Mutating an antibody Fv against an ArsR family regulator

A glutamate on a target loop stands out at this site, paired in the starting model with a lysine from the antibody's heavy chain (HC) and an arginine from its light chain (LC). The target is an ArsR family DNA-binding transcriptional regulator from Actinomycetes. All structures and outcomes here come from computation, not experiment.

Target sequence: MDPAARPAAALVPLLGAPRARLLALLGEPLPTVELARRLRVTPSAVSQHLRVLHAAGLVARARDGRHVLYRRSPLGEELARTGEPPDPRP

Starting Fv: VH: EVQLVQSGAEVKKPGSSVKVSCKASGGTFRNYEISWVRQAPGQGLEWMGVIVPIVDTTDYAQKFQGRVTITADESTSTAYMELSSLRSEDTAVYYCARKGLGGPRSNGFYWGQGTLVTVSS VL: NFMLTQPHSVSESPGKTVTISCTRSSGNIGIKWVQWYQQRPGSAPTTVIYRNNERPSGVPDRFSGSIDSSSNSASLTISGLKTEDEADYYCQSRDVSRGELVFGGGTKLTVL

The predicted pose of the binder on its target:
Amino acid sequence: MDPAARPAAALVPLLGAPRARLLALLGEPLPTVELARRLRVTPSAVSQHLRVLHAAGLVARARDGRHVLYRRSPLGEELARTGEPPDPRP
Amino acid sequence: EVQLVQSGAEVKKPGSSVKVSCKASGGTFRNYEISWVRQAPGQGLEWMGVIVPIVDTTDYAQKFQGRVTITADESTSTAYMELSSLRSEDTAVYYCARKGLGGPRSNGFYWGQGTLVTVSS
Amino acid sequence: NFMLTQPHSVSESPGKTVTISCTRSSGNIGIKWVQWYQQRPGSAPTTVIYRNNERPSGVPDRFSGSIDSSSNSASLTISGLKTEDEADYYCQSRDVSRGELVFGGGTKLTVL
Repeated sequence: MDPAARPAAALVPLLGAPRARLLALLGEPLPTVELARRLRVTPSAVSQHLRVLHAAGLVARARDGRHVLYRRSPLGEELARTGEPPDPRP
Repeated sequence: EVQLVQSGAEVKKPGSSVKVSCKASGGTFRNYEISWVRQAPGQGLEWMGVIVPIVDTTDYAQKFQGRVTITADESTSTAYMELSSLRSEDTAVYYCARKGLGGPRSNGFYWGQGTLVTVSS
Repeated sequence: NFMLTQPHSVSESPGKTVTISCTRSSGNIGIKWVQWYQQRPGSAPTTVIYRNNERPSGVPDRFSGSIDSSSNSASLTISGLKTEDEADYYCQSRDVSRGELVFGGGTKLTVL
């Protein structure tokens, strides 16, 4: 049995709670307005966090017509793995 | 290993309600999203709603808005789906499906075994 | 919102290759993840492809996924077809506005 795993909680000292939660949600591509809705903050606040995460190479952007979607980059995927249980053994 | 175990089959009368449970073993409960998906006999998969515990949000398909309630109990690692005002067309197998929010191993859905709910007069 | 359209059925002989298509009615399919599920009769679905082209542990490499941006479609390709591959196959993508999962109508694969 394994650690008291808490990937978003384990990242809070490093990223702060808002950015850790954003990173957790971005396992799939999402637009800023949906992220703002889920986090119960303004789109402007989300955009500020996303600029920091993007500058750090943790999220990537993709354009879908007039909309921009964000998702975790490969580096962001590795960081989000923090606190996951080790791979199971037979 | 991660497993989802759902409550047993139910037979219900029209107009009643059903509450199906989905207990997860393995992993930290808050690190997952849990969707409920049903499948009527001989039909395809139909999404009903989702709960995302880490941000405490619940969303429902418009078809089920007002009849479905999805909840979770983090202390027991159990999600619940309650469907009210049952009709015969609600006869289906109800699945919970869980997807991790972090890490590569968490990128696909894991499905519970399904719960048959039969609504008959 | 959008729809995902699959053929109702496909069939092919053992050892051959089959491709099941999944066409998205609006929005760019290549930017949003597509999953594929296999469902044998009487069983729960299982994931065979996620994030367009990735295989979960335990899924044989003869299963592959691809995206065709020009037709706005995804494809599941099964090579070296085996009788055990006979199942219903569903594609799925997410409507990003509400966390909704959108499923294709399903494709029955028959192995003759």

Numbering is sequential along each chain, and residues without HC or LC, like that glutamate, E28, belong to the target.

Round 1 makes LC W33Y in the framework, where the tryptophan lies against E28, P29 and R71 and hydrogen-bonds to the G27 backbone. The mutation is predicted to strengthen binding and becomes the running best. Tyrosine keeps only P29, so the contacts don't explain the gain.

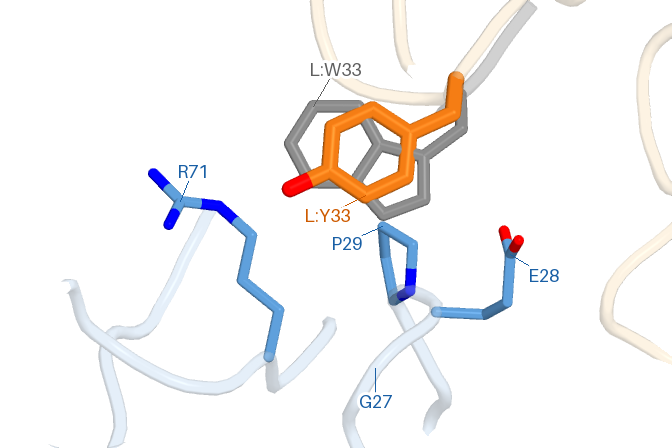
LC W33Y beside G27, E28, P29 and R71, with the old side chain gray, the new one orange and target residues blue. Each close-up shows one of several predicted models, with close polar atoms joined by dashes; some don't hold up in repeat predictions, and the text doesn't count them.

Round 2 tries HC D56Y in CDR-H2, where the aspartate's backbone hydrogen-bonds to R40. The variant ranks far lower and is dropped. It cannot be placed reliably on the target, which leaves the cause open.

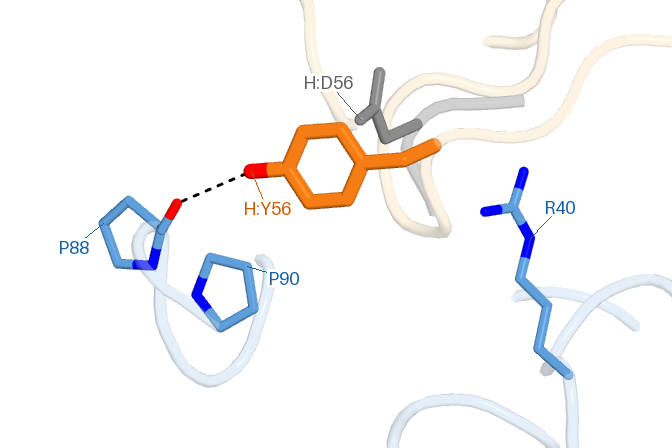
HC D56Y, with R40, P88 and P90.

Round 3 pairs HC R105H in CDR-H3 with LC Y33L. In the running best, the arginine has no stable partner and the tyrosine rests on P29. The ranking hardly moves, and neither is kept. Histidine grazes D87, while leucine covers E28, P29 and R71, hinting that LC 33 need not be aromatic.

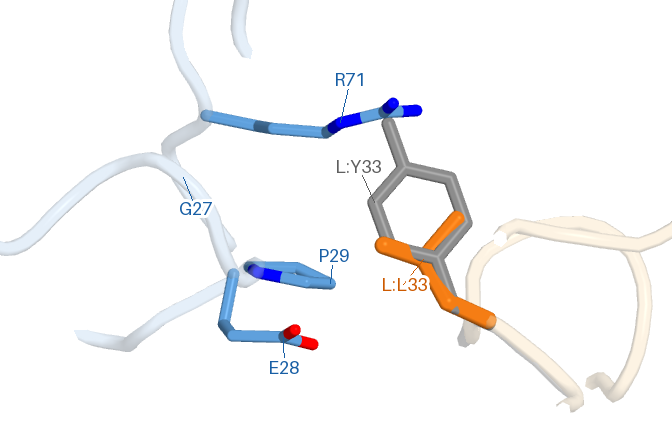
LC Y33L, with G27, E28, P29 and R71.

Round 4 makes HC N31M in CDR-H1, replacing an asparagine that touches P7. Predicted binding is about the same, so asparagine stays. The Fv shifts and methionine meets P88, apparently trading one proline for another.

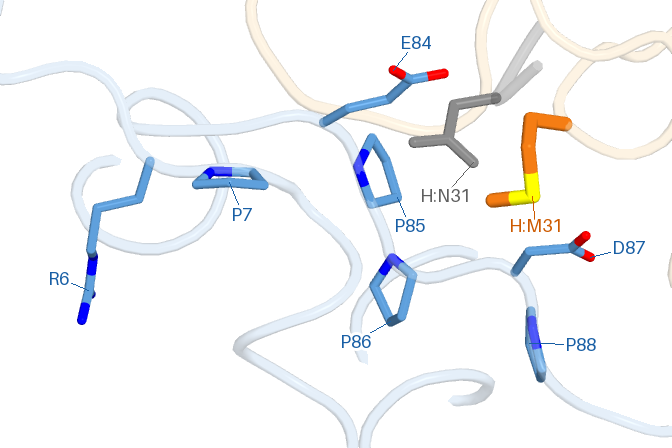
HC N31M, with R6, P7 and the stretch from E84 to P88.

Next door, round 5 tries HC R30W, where the arginine lies along A5 and R6 and hydrogen-bonds to the A5 backbone. It comes out level and is set aside. Tryptophan contacts M1, R6 and P7, and HC S106 gains a hydrogen bond to E84. The target's N-terminus may be too mobile to reward packing.

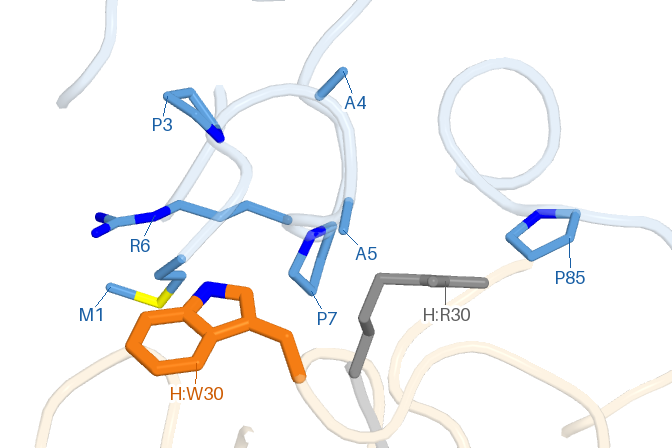
HC R30W, with N-terminal residues including M1, A5, R6 and P7.

Round 6 makes HC R98K at the base of CDR-H3, where the arginine has no lasting hold on the target. The prediction is essentially unchanged, and arginine stays. Lysine finds no partner either, which probably accounts for the tie.

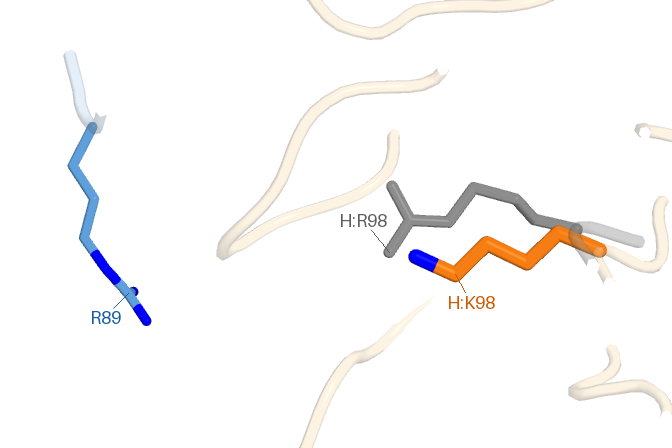
HC R98K, with R89.

Round 7 tests LC R51Y in CDR-L2, whose arginine forms a salt bridge with E77. It is predicted to weaken binding greatly and is discarded. Tyrosine only brushes G27, the Fv moves, and the backbones of HC V55 and HC D56 lose their hydrogen bonds to R40. The salt bridge seems to help orient the whole Fv.

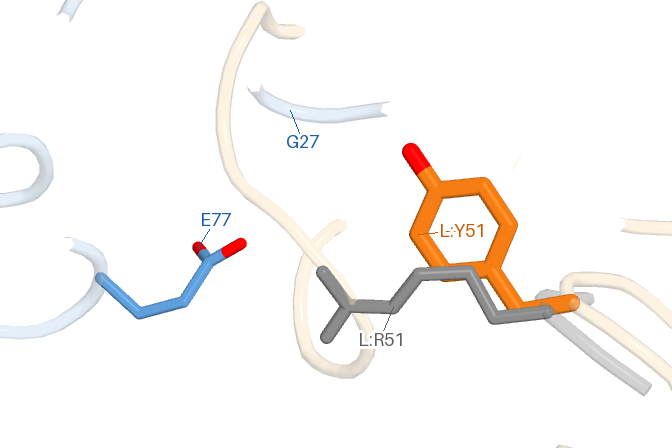
LC R51Y, with G27 and E77.

Round 8 makes LC Y33E, replacing the tyrosine on P29. This comes out behind in the prediction, so tyrosine remains. Glutamate keeps P29 and pairs with R71 but sits near E28, and the binder resettles with HC E33 near E28 too. Repulsion plausibly outweighs the new salt bridge.

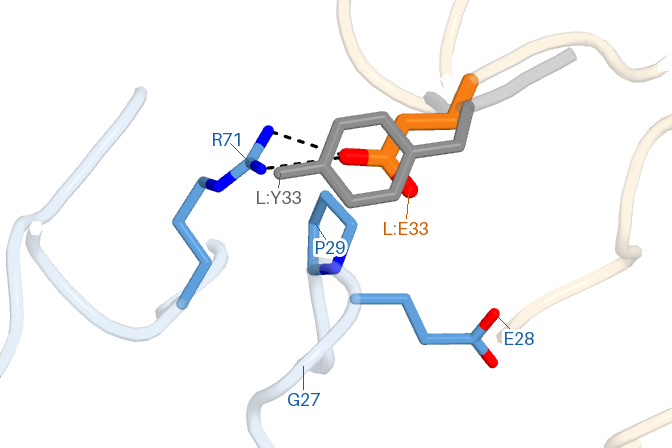
LC Y33E, with G27, E28, P29 and R71.

Round 9 tries HC P53L at a CDR-H2 proline with no consistent target contact. It ranks higher and is carried forward. Leucine makes no stable contact either, so the cause may be indirect, perhaps a change in the loop's shape or flexibility.

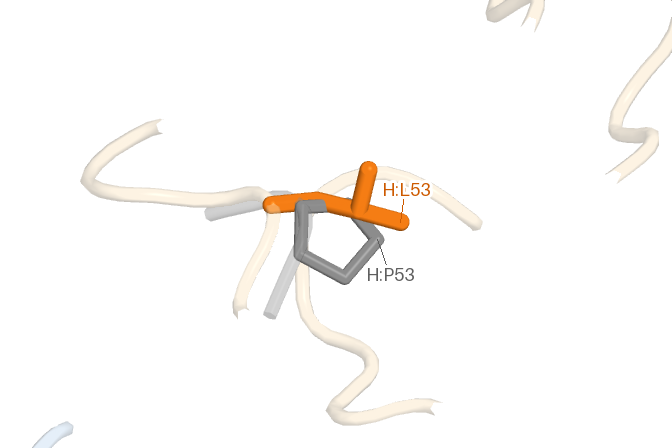
HC P53L, with no target residue near enough to draw.

Round 10 makes LC Y33T, where the tyrosine now spans E28, P29 and R71. The mutation is predicted to diminish binding sharply and is rejected. Threonine scarcely reaches those residues, and the Fv shifts, bringing HC E33 near E28 and taking LC V96 off L69. New contacts from HC R98 to D87 and HC L101 to E84 do not compensate. Threonine is probably too short for this patch.

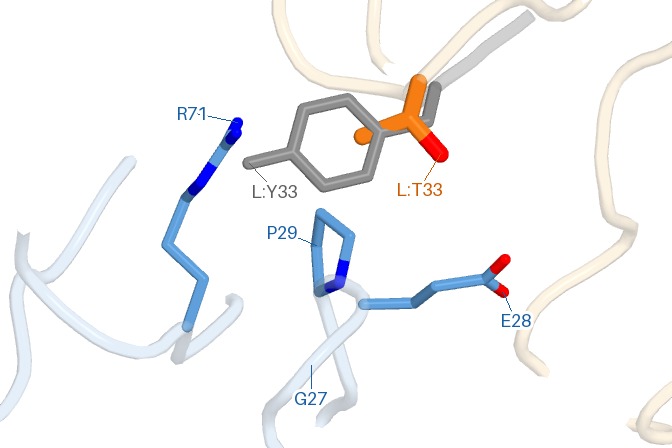
LC Y33T, with G27, E28, P29 and R71.

Round 11 tests HC D56E at the aspartate whose backbone bonds to R40. It ranks about level and is not adopted. LC V96 loses L69, but the R40 bond survives, as a main-chain interaction readily can.

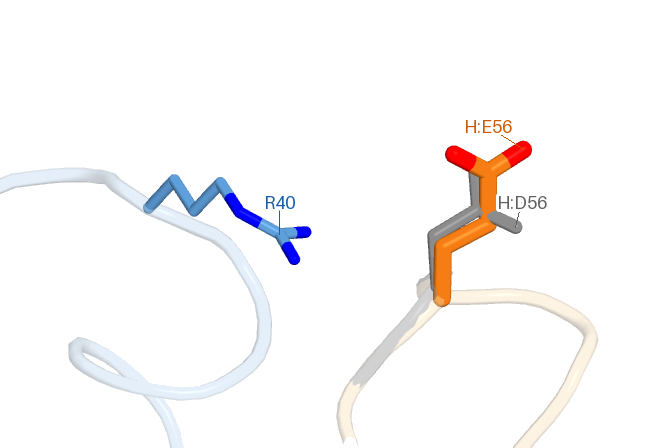
HC D56E, with R40.

Round 12 makes HC G102L in CDR-H3, where the glycine only skims R72, A80 and E84. This is predicted to boost binding and joins the running best. Leucine settles against L11, A24 and A80, and HC G103 gains a main-chain hydrogen bond with A80, although LC V96 leaves L69. Covering this nonpolar patch likely buries more surface and steadies the loop.

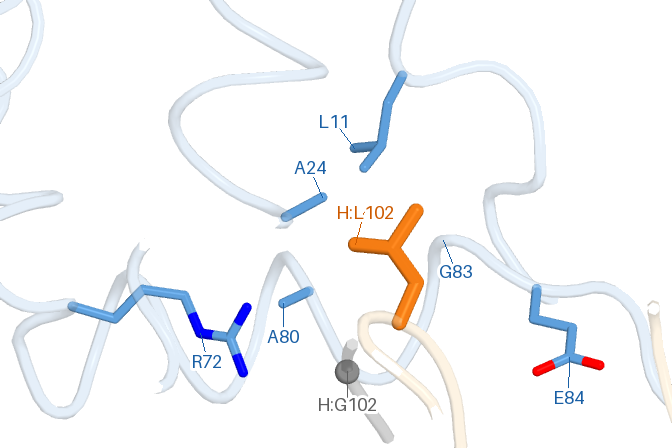
HC G102L, with L11, A24, R72, A80, G83 and E84.

Round 13 tries HC R105M, whose arginine now forms a salt bridge with D87. Predicted binding holds steady, and arginine is retained. Methionine has no regular partner, suggesting that this bridge to the target's tail is worth little.

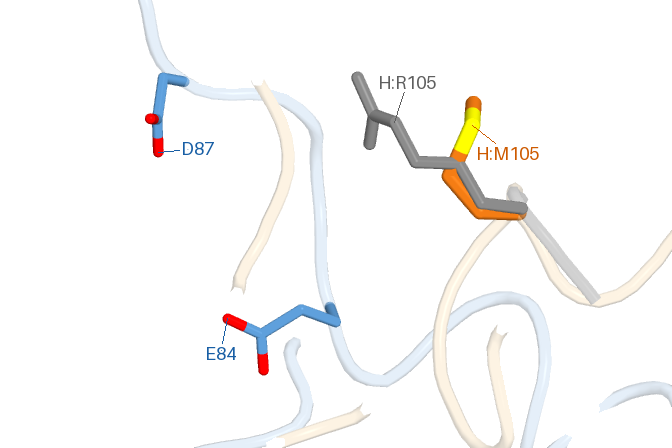
HC R105M, with E84 and D87.

Round 14 combines HC D56Y, at the backbone link to R40, with LC G99R, at a CDR-L3 glycine that just reaches R38. The pair comes out ahead in the prediction, and both are kept. Tyrosine preserves the R40 bond, while arginine lies against E34 and R37 despite sharing the latter's charge. LC V96 regains L69, and LC R94 comes near the like-charged R38. The added packing may help, but neither mutation can take sole credit: the arginine is untested alone, and the tyrosine alone ranks far lower in an earlier background.

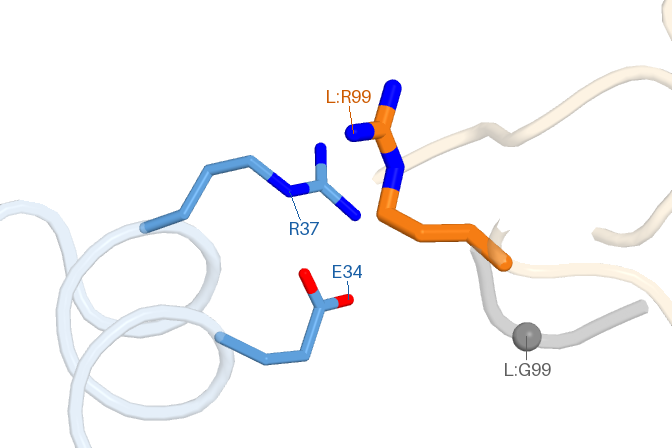
LC G99R, with E34 and R37 and the old binder laid onto the new pose.

Round 15 makes HC V55W in CDR-H2, where valine nestles against L25 and R38 and its backbone bonds to R40. The variant falls far behind in the prediction and is dropped. No dependable binding arrangement emerges, so crowding by the large indole is only a guess.

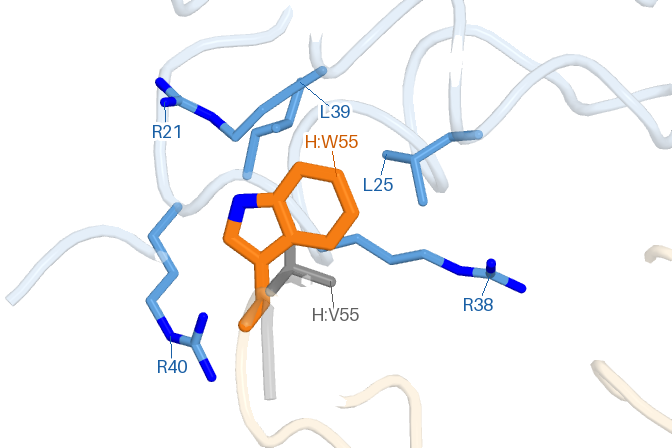
HC V55W laid onto the earlier design's pose, with R21, L25, R38, L39 and R40.

Round 16 tests HC G103S at the glycine bonded main chain to main chain with A80. It is predicted to weaken binding, so glycine stays. Serine loses that bond, although HC L102 picks up E84 and HC P104 meets R81. The bond may require a backbone conformation that glycine adopts more easily.

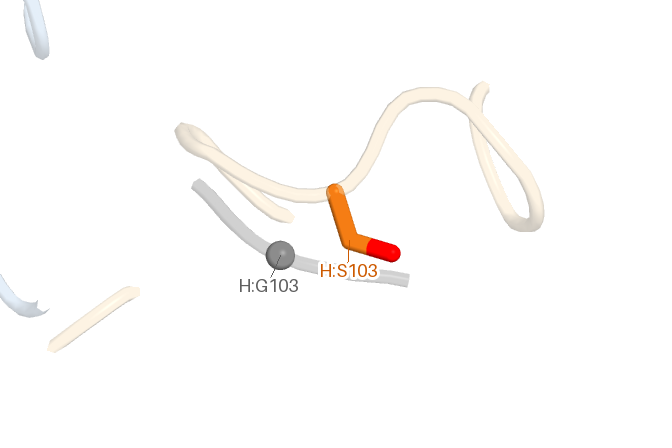
HC G103S, with the old binder laid onto the new pose and no target residue near enough to draw.

Round 17 makes HC T57R in CDR-H2, where threonine leans on R38. It ranks lower and is not kept. Arginine contacts R38 and R40 but brings its charge close to R37 and R40, and HC V55 loses L25. Repulsion and lost packing probably outweigh a new salt bridge between LC R99 and E34.

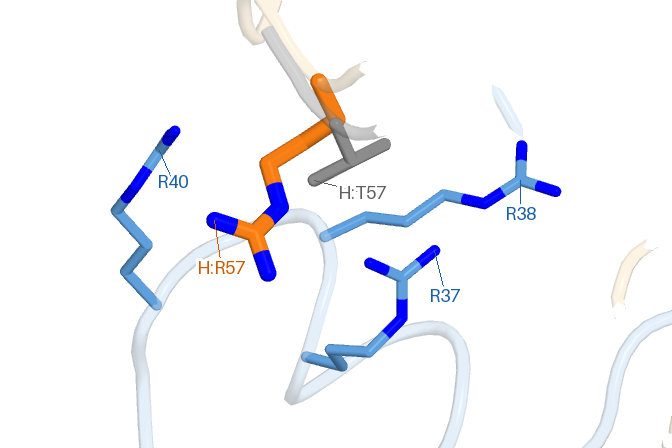
HC T57R, with R37, R38 and R40.

The overall best carries HC P53L, HC D56Y, HC G102L, LC W33Y and LC G99R. It ranks far higher than the start, and its interface is predicted with confidence.

Final Fv: VH: EVQLVQSGAEVKKPGSSVKVSCKASGGTFRNYEISWVRQAPGQGLEWMGVIVLIVYTTDYAQKFQGRVTITADESTSTAYMELSSLRSEDTAVYYCARKGLLGPRSNGFYWGQGTLVTVSS VL: NFMLTQPHSVSESPGKTVTISCTRSSGNIGIKYVQWYQQRPGSAPTTVIYRNNERPSGVPDRFSGSIDSSSNSASLTISGLKTEDEADYYCQSRDVSRRELVFGGGTKLTVL

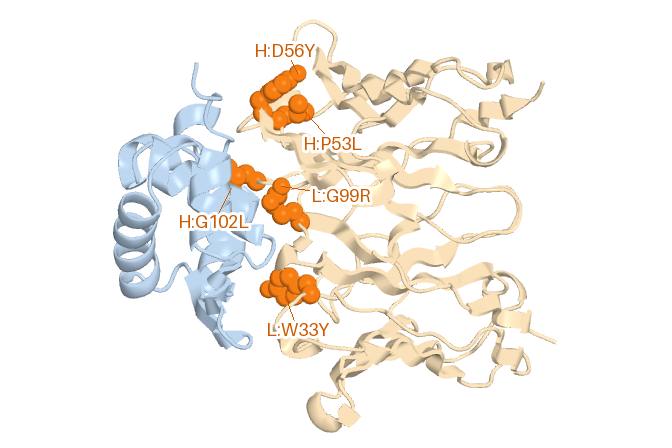
The final complex, with the target pale blue, the binder pale orange and side chains that differ from the start as orange spheres.

Against this target, the predictions favor a substantial, largely nonpolar side chain at LC 33 over P29 and R71, with tyrosine preferred to tryptophan, and an arginine at LC 51 to pair with E77. In CDR-H3 they favor leucine at HC 102 against A24 and A80, followed by glycine at HC 103. In CDR-H2 they favor leucine over proline at HC 53, compact uncharged residues at HC 55 and HC 57, and intact backbone bonds to R40. HC Y56 and LC R99 are supported only as a pair. The modelled interface also includes untested salt bridges from HC K99 to E28, HC D59 to R37 and LC K32 to D64, plus nonpolar packing by HC L101, LC I31 and LC V96.

The predictions argue against a short or acidic residue at LC 33, losing the E77 salt bridge, great bulk at HC 55, serine at HC 103 and positive charge at HC 57. Mutations facing the target's two tails make little predicted difference.